# Shaping a minibinder for a DUF493 domain-containing protein

The target is a DUF493 domain-containing protein from a Flavobacteriales bacterium.

Target sequence: MDKYKGLKEKLSKQEFPCKYMFKFIITQAKLVELNPYFKDAQIKTKPSSKGTYISFTAVVIAVSADEIIERYKSLSHIEGLISL

Starting binder: GELVLIRIRSKKPATPDILKAFRKQLERNIESLKKVFGDVVEVKDVYYVNGSVNVIFIIKEPKPEPGKLPISKEGLYQILELFVESTIEQVVDN

Backbone model:
Amino acid sequence: MDKYKGLKEKLSKQEFPCKYMFKFIITQAKLVELNPYFKDAQIKTKPSSKGTYISFTAVVIAVSADEIIERYKSLSHIEGLISL
Amino acid sequence: GELVLIRIRSKKPATPDILKAFRKQLERNIESLKKVFGDVVEVKDVYYVNGSVNVIFIIKEPKPEPGKLPISKEGLYQILELFVESTIEQVVDN
Repeated sequence: MDKYKGLKEKLSKQEFPCKYMFKFIITQAKLVELNPYFKDAQIKTKPSSKGTYISFTAVVIAVSADEIIERYKSLSHIEGLISL
Repeated sequence: GELVLIRIRSKKPATPDILKAFRKQLERNIESLKKVFGDVVEVKDVYYVNGSVNVIFIIKEPKPEPGKLPISKEGLYQILELFVESTIEQVVDN
């Protein structure tokens, strides 16, 4: 089963290069694991009311659908990462 | 289960078509949450009034599941606020 089928279909209609916005929810303790994947991006974070959770937004210029898909695959090992 | 209301002001009004898209995206985002924490929450209702998107969630009793992380009710409230805010940014305020 291809867990990226829906995203691939959506991206097949997209013209590239384009701005693509990644949104994740993760704990503050795990944020350090996420940062290296987005060194080339504009990053915005917002903590939850008590700081336990972080909303992480990264805007990149993506050159292809494959680039976006491979970025999600590279992050799949991070426990507790929620992709929006 | 317990009902929780999350009310978040949006920068733009949510027309009926936008609110329908918002609910669809929110339910997709909640499925991503459930992959991490299990069946802890569901969306009961979504409406827009006085400049705010309002979401009513049903909180389900957490039960241990293999491969799922634990979350407290307080933690769930915090994460749901971020989910509603993020979904507004994805669908309403874009």

All structures and changes in binding described here are computed predictions, unconfirmed by measurement.

## Helix 1 and the target's C-terminal end

What happens with tyrosine in place of the binder's Phe37, a helix 1 residue that only grazes target Tyr53 and Ile82?

Prediction: The mutant ranks better and becomes the incumbent, the design on which further replacements are made and judged. Tyr37 rests against target Ile82, and binder Gln78 gains contact with target Tyr53. Closer packing probably explains the gain.

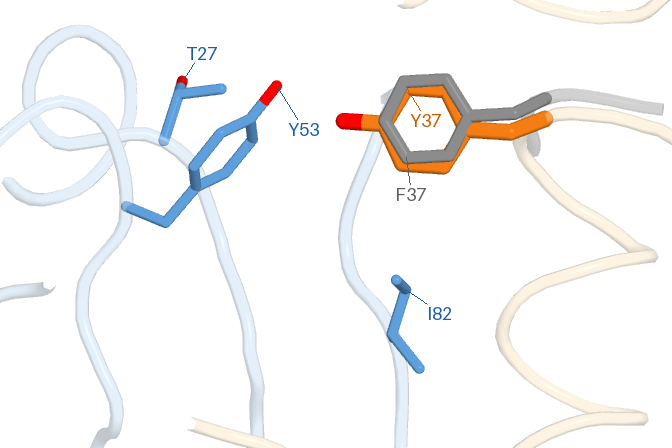
Tyrosine (orange) in place of Phe37 (gray), with target Thr27, Tyr53 and Ile82 (blue). Each close-up shows one of several predicted models, with close polar atoms joined by dashes; the text counts only contacts that most of the models share.

How does lysine fare in place of Asn29, which lies against target Leu84 from helix 1?

Prediction: The ranking holds about level, and the incumbent stays. Lys29 also touches target Leu84, presumably through its hydrocarbon stem.

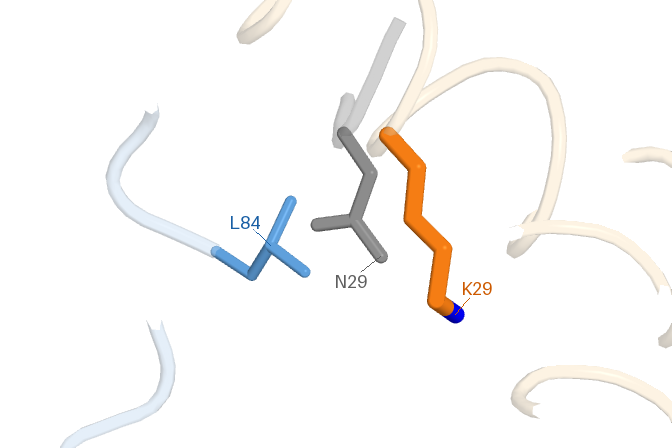
Lysine in place of Asn29, with target Leu84.

## Both helices and the target's strands

What follows from methionine in place of Ile71 and tyrosine in place of Leu82? The loop residue Ile71 brushes target Tyr53, while Leu82, on helix 2, nestles among target Ile25, Ser48, Tyr53, Ile54 and Ser55.

Prediction: The modelled interaction gets far weaker. Met71 leans on target Tyr53 and Tyr82 hydrogen-bonds to the target backbone, but binder Gln78 loses its backbone bonds to target Lys50 and Thr52. The bulky ring may disturb its neighbors, though either replacement could contribute.

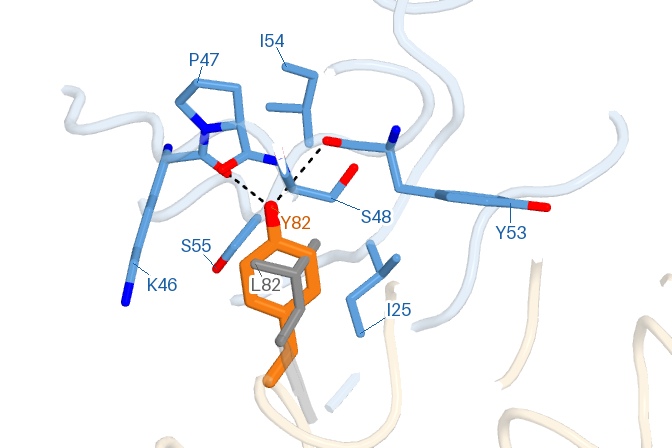
Tyrosine in place of Leu82, with target Ile25, Lys46 to Ser48 and Tyr53 to Ser55.

What about glycine in place of Val36 and phenylalanine in place of Glu89? Val36, on helix 1, covers target Gly80 and Ile82; Glu89, on helix 2, forms a salt bridge with target Lys23.

Prediction: The pair is computed to be unfavorable. Neither new residue keeps a steady hold on the target. Lost packing, the lost charge pair or glycine's tendency to loosen helices could each be responsible.

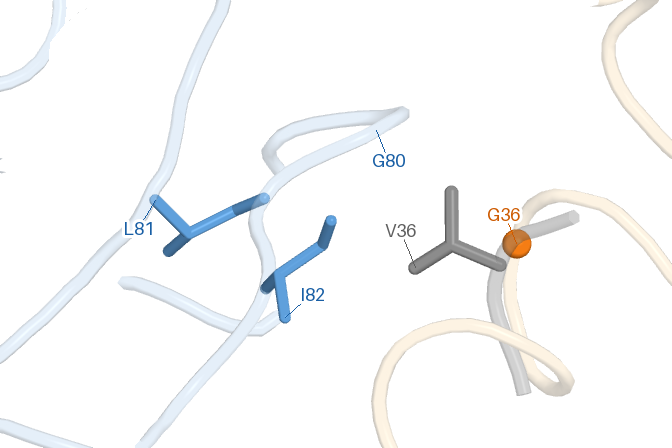
Glycine in place of Val36, with target Gly80, Leu81 and Ile82.

How does the binder respond to arginine in place of Tyr37 and serine in place of Gln90? Tyr37 contacts target Ile82, and Gln90, on helix 2, contacts target Lys23.

Prediction: This mutant ranks worse. Arg37 leaves target Ile82 and only skims Tyr53, while Ser90 has no lasting contact. A charged group probably suits this hydrophobic patch poorly, but the two effects cannot be separated.

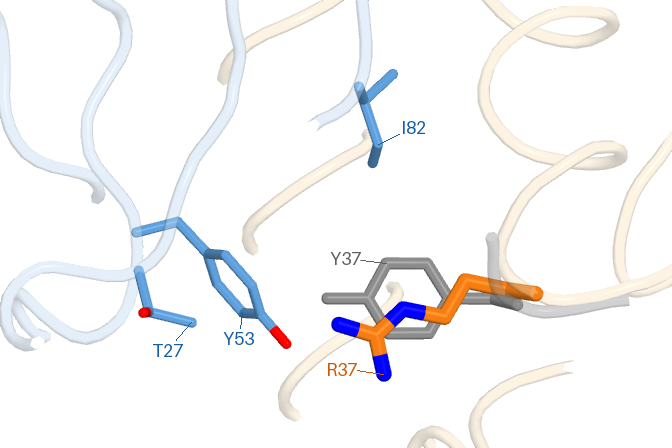
Arginine in place of Tyr37, with target Thr27, Tyr53 and Ile82.

What comes of tryptophan in place of Phe83 and proline in place of Glu85, both on helix 2? Phe83 touches target Ile25, Ile82 and Leu84; Glu85 pairs with target Lys46.

Prediction: The combination is predicted to destabilize the complex. Trp83 loses target Ile82, Pro85 offers no salt bridge, and binder Leu82 slips off target Ile25. Proline may distort the helix, or tryptophan may crowd it.

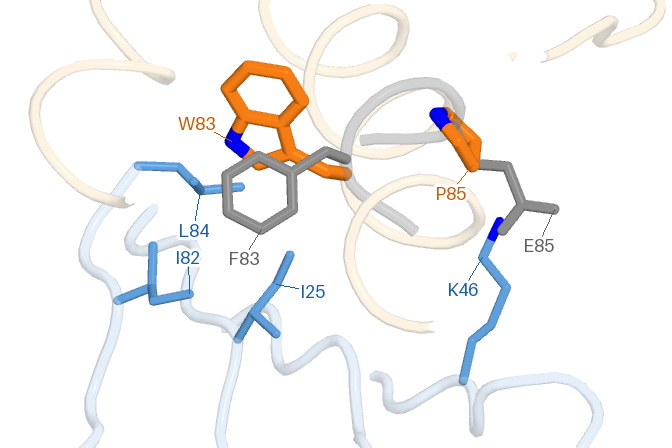
Tryptophan in place of Phe83 and proline in place of Glu85, with target Ile25, Lys46, Ile82 and Leu84.

What does glutamate do in place of Leu33, which meets target Ile82 from helix 1?

Prediction: The modelled interaction weakens. Glu33 still reaches target Ile82, but binder Ile79 parts from target Ile25. The likely cost is a negative charge held against a nonpolar surface.

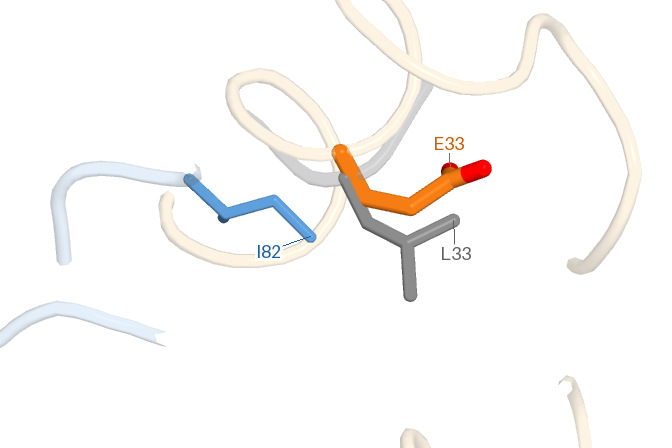
Glutamate in place of Leu33, with target Ile82.

## Helix 2 along the strands and the Ser48–Thr52 loop

What results from tyrosine in place of Leu82 with isoleucine in place of Glu85? Leu82 sits between target Ile25, Ser48 and the Tyr53–Ser55 strand, and Glu85 bridges to target Lys46.

Prediction: The mutant ranks far worse. Tyr82 retains only target Ile25 and Ser55, Ile85 makes no steady contact, and binder Phe83 loses target Ile25 and Ile82. Helix 2 seems poorly seated, possibly because of the larger ring.

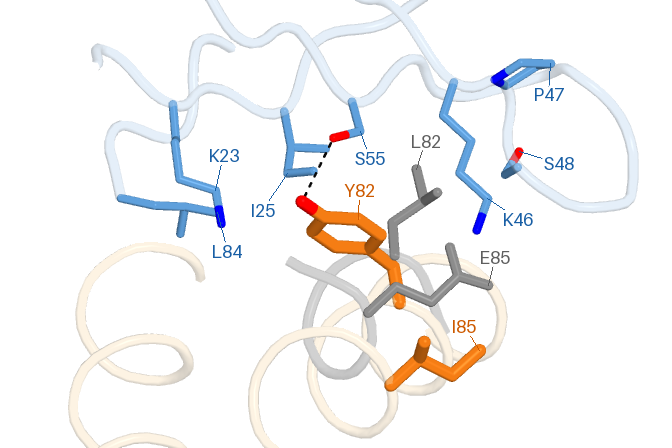
Tyrosine in place of Leu82 and isoleucine in place of Glu85, with target residues including Ile25, Lys46 and Ser55.

How does phenylalanine perform in place of Gln78? This helix 2 glutamine hydrogen-bonds to target Ser48, Thr52 and the Lys50 backbone, and touches Tyr53.

Prediction: The replacement is computed to be unfavorable. Phe78 lies against target Pro47, Ser48 and Tyr53 to Ser55, but the binder shifts and helix 1 loses contacts with target Ile82, Ser83 and Leu84. The glutamine's hydrogen bonds, which phenylalanine cannot make, probably help position the whole binder.

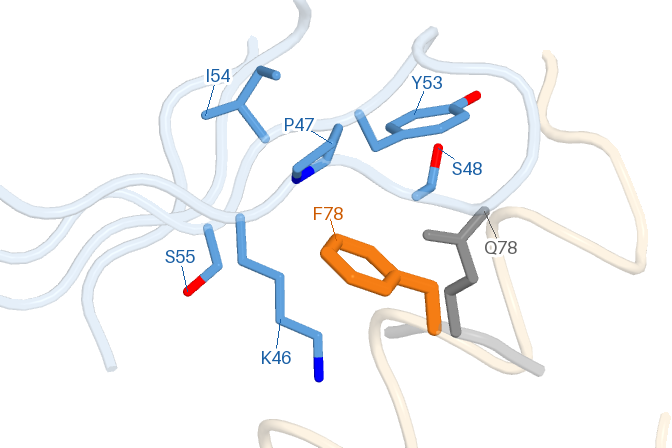
Phenylalanine in place of Gln78, with the old binder laid onto the new pose and target Lys46 to Ser48 and Tyr53 to Ser55.

What about aspartate in place of Leu82 and serine in place of Gln90? Leu82 fills the space beside target Ile25 and Tyr53, and Gln90 rests on target Lys23.

Prediction: The pair is predicted to destabilize the complex greatly. Asp82 hardly reaches target Ile25, Lys46 or Ser55, and Ser90 loses hold of target Lys23. A short, charged side chain probably leaves the leucine's site unfilled, although serine may share the blame.

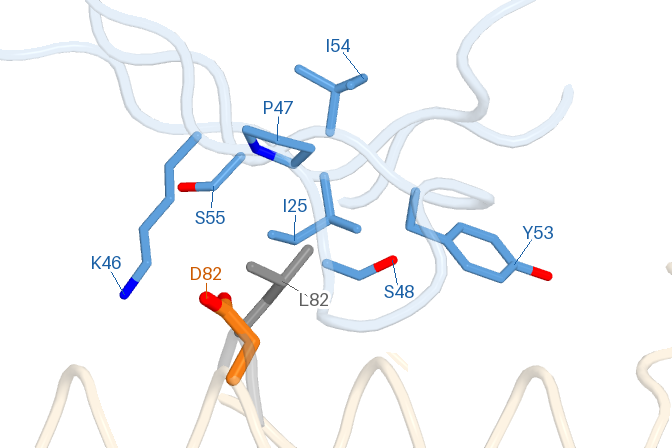
Aspartate in place of Leu82, with target Ile25, Lys46 to Ser48 and Tyr53 to Ser55.

## Around target Lys23, Ile25, Ile82 and Leu84

What follows from glutamine in place of Leu33 and glutamate in place of Gln90? The old residues touch target Ile82 and Lys23, respectively.

Prediction: The modelled interaction is essentially unchanged, so the incumbent stands. Gln33 keeps target Ile82, and Glu90 forms a salt bridge with target Lys23. Position 33 may tolerate neutral polarity better than charge, unless the new bridge masks a loss.

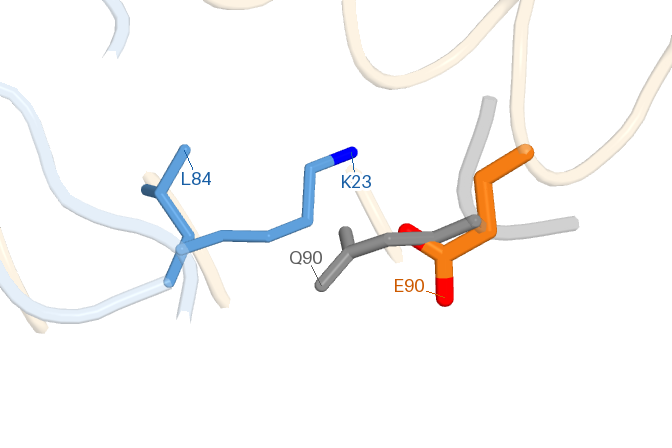
Glutamate in place of Gln90, with target Lys23 and Leu84.

What does tyrosine do alone in place of Leu82, the neighbor of target Ile25, Ser48 and Tyr53 to Ser55?

Prediction: It is computed to be strongly unfavorable. Tyr82 hydrogen-bonds to the backbone of target Lys46, Ser48, Tyr53 and Ser55, yet binder Asn29 and Leu33 lose target Leu84 and Ile82. This replacement alone suffices for a large setback, suggesting that fit matters more here than added hydrogen bonds.

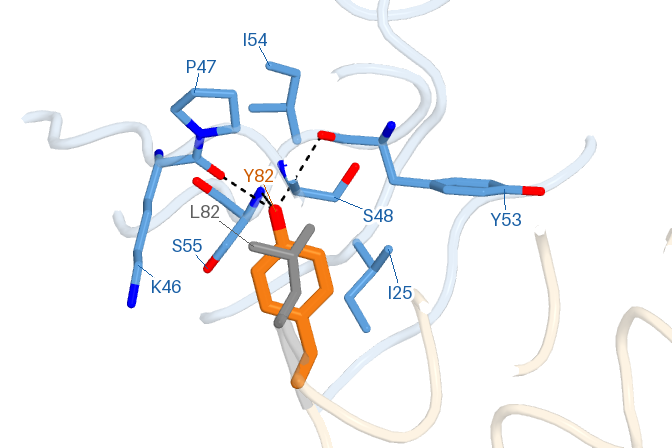
Tyrosine in place of Leu82, with target Ile25, Lys46 to Ser48 and Tyr53 to Ser55.

What comes of tyrosine in place of Asn29 and isoleucine in place of Phe83? Asn29 touches target Leu84, while Phe83 spans target Ile25, Ile82 and Leu84.

Prediction: The pair is predicted to stabilize the complex, and this mutant becomes the incumbent. Tyr29 covers target Leu84, Ile83 keeps only target Ile25, and binder Ile79 picks up target Ile82. Binder Ser86 loses its hydrogen bond to target Ser55, and Glu89 its bridge to target Lys23. The hydrophobic side chains may fit together better, but neither replacement can be credited alone.

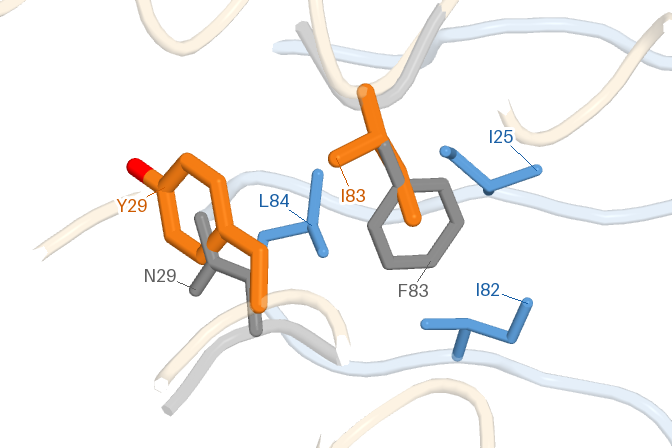
Isoleucine in place of Phe83 and tyrosine in place of Asn29, with target Ile25, Ile82 and Leu84.

## Target Lys46, the Lys50 loop and Glu79

How does serine fare in place of Glu74, which lies against target Lys50 from helix 2?

Prediction: The ranking scarcely moves, and the incumbent remains. Ser74 only brushes target Lys50, so that contact seems dispensable.

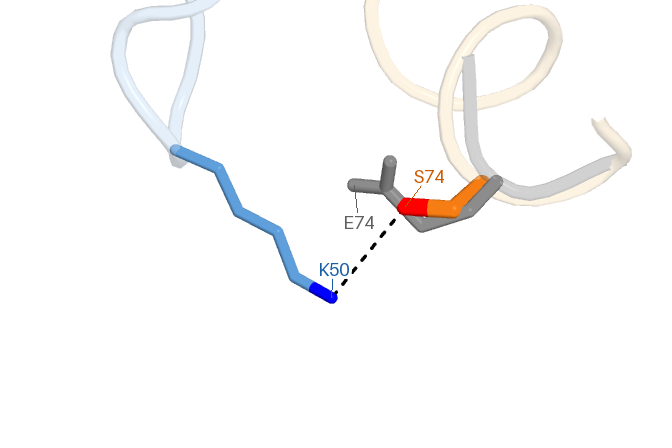
Serine in place of Glu74, with target Lys50.

What happens with tryptophan in place of Tyr47 and leucine in place of Glu85? Tyr47, on the binder's second strand, has no steady target contact; Glu85 pairs with target Lys46.

Prediction: The mutant is computed to be neutral and is not kept. Trp47 likewise makes no steady contact, and Leu85 grazes target Lys46. Binder Glu89 takes over the salt bridge, perhaps compensating.

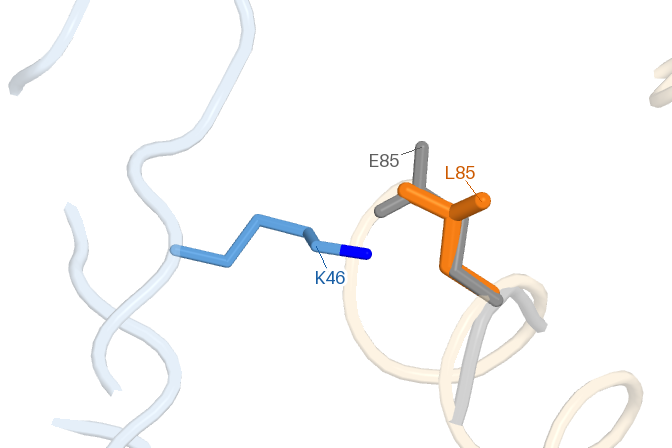
Leucine in place of Glu85, with target Lys46.

What results from arginine in place of Leu69 and serine in place of Gln78? The loop residue Leu69 touches target Glu79, and Gln78 hydrogen-bonds to the target's Ser48–Thr52 loop.

Prediction: The modelled interaction gets weaker. Arg69 gains a salt bridge with target Glu79 and reaches Gly80, but Ser78 retains only target Tyr53. Serine is probably too short for the loop's hydrogen bonds, a reading consistent with the phenylalanine mutant but not tested alone.

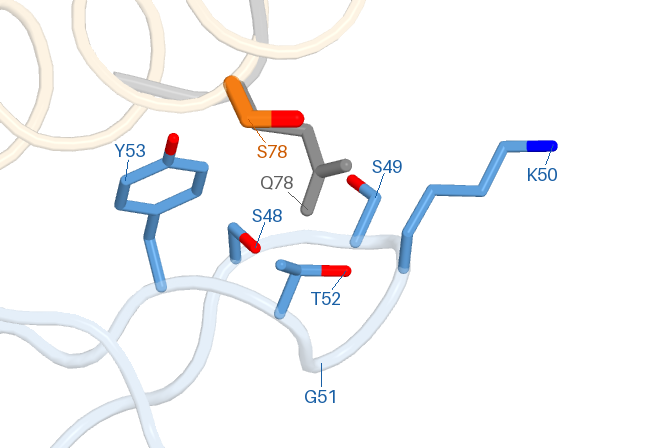
Serine in place of Gln78, with target Ser48 to Tyr53.

What does methionine do in place of Leu69, beside target Glu79?

Prediction: It ranks about the same, leaving the incumbent in place. Met69 touches both target Glu79 and Gly80, but the added contact apparently counts for little.

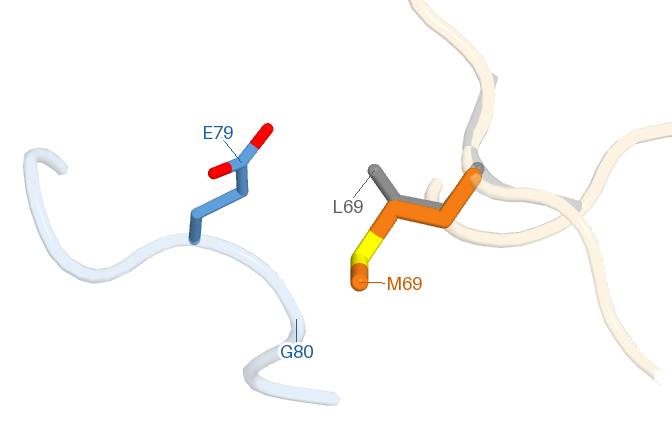
Methionine in place of Leu69, with target Glu79 and Gly80.

## The complex as a whole

The best design carries tyrosine in place of Asn29, tyrosine in place of Phe37 and isoleucine in place of Phe83. It ranks better than the start, and its interface is predicted with confidence.

Final binder: GELVLIRIRSKKPATPDILKAFRKQLERYIESLKKVYGDVVEVKDVYYVNGSVNVIFIIKEPKPEPGKLPISKEGLYQILELIVESTIEQVVDN

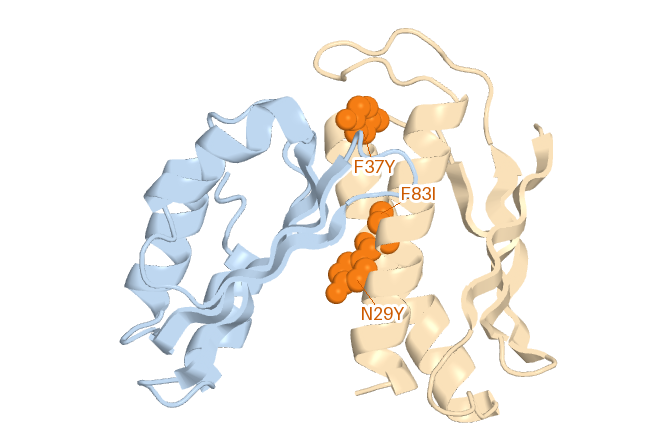
The final complex, with the target pale blue, the binder pale orange and side chains that differ from the start as orange spheres.

The predictions favor a compact hydrophobic center on helix 2, with binder Leu82 seated against target Ile25, Ser48 and Tyr53 to Ser55, flanked by binder Ile79 and Ile83. Binder position 78 appears to need glutamine's reach and hydrogen bonding to the target's Ser48–Thr52 loop. On helix 1, the predictions favor uncharged residues over target Gly80, Ile82 and Leu84, supplied by binder Tyr29, Leu33, Val36 and Tyr37. Binder positions 69 and 74 look more permissive, as does 85 when another glutamate can pair with target Lys46.

The clearest things to avoid are tyrosine at binder position 82, phenylalanine at 78 and glutamate at 33. Aspartate at 82, serine at 78, glycine at 36, arginine at 37 and proline at 85 are also suspect, though each was modelled only alongside another replacement.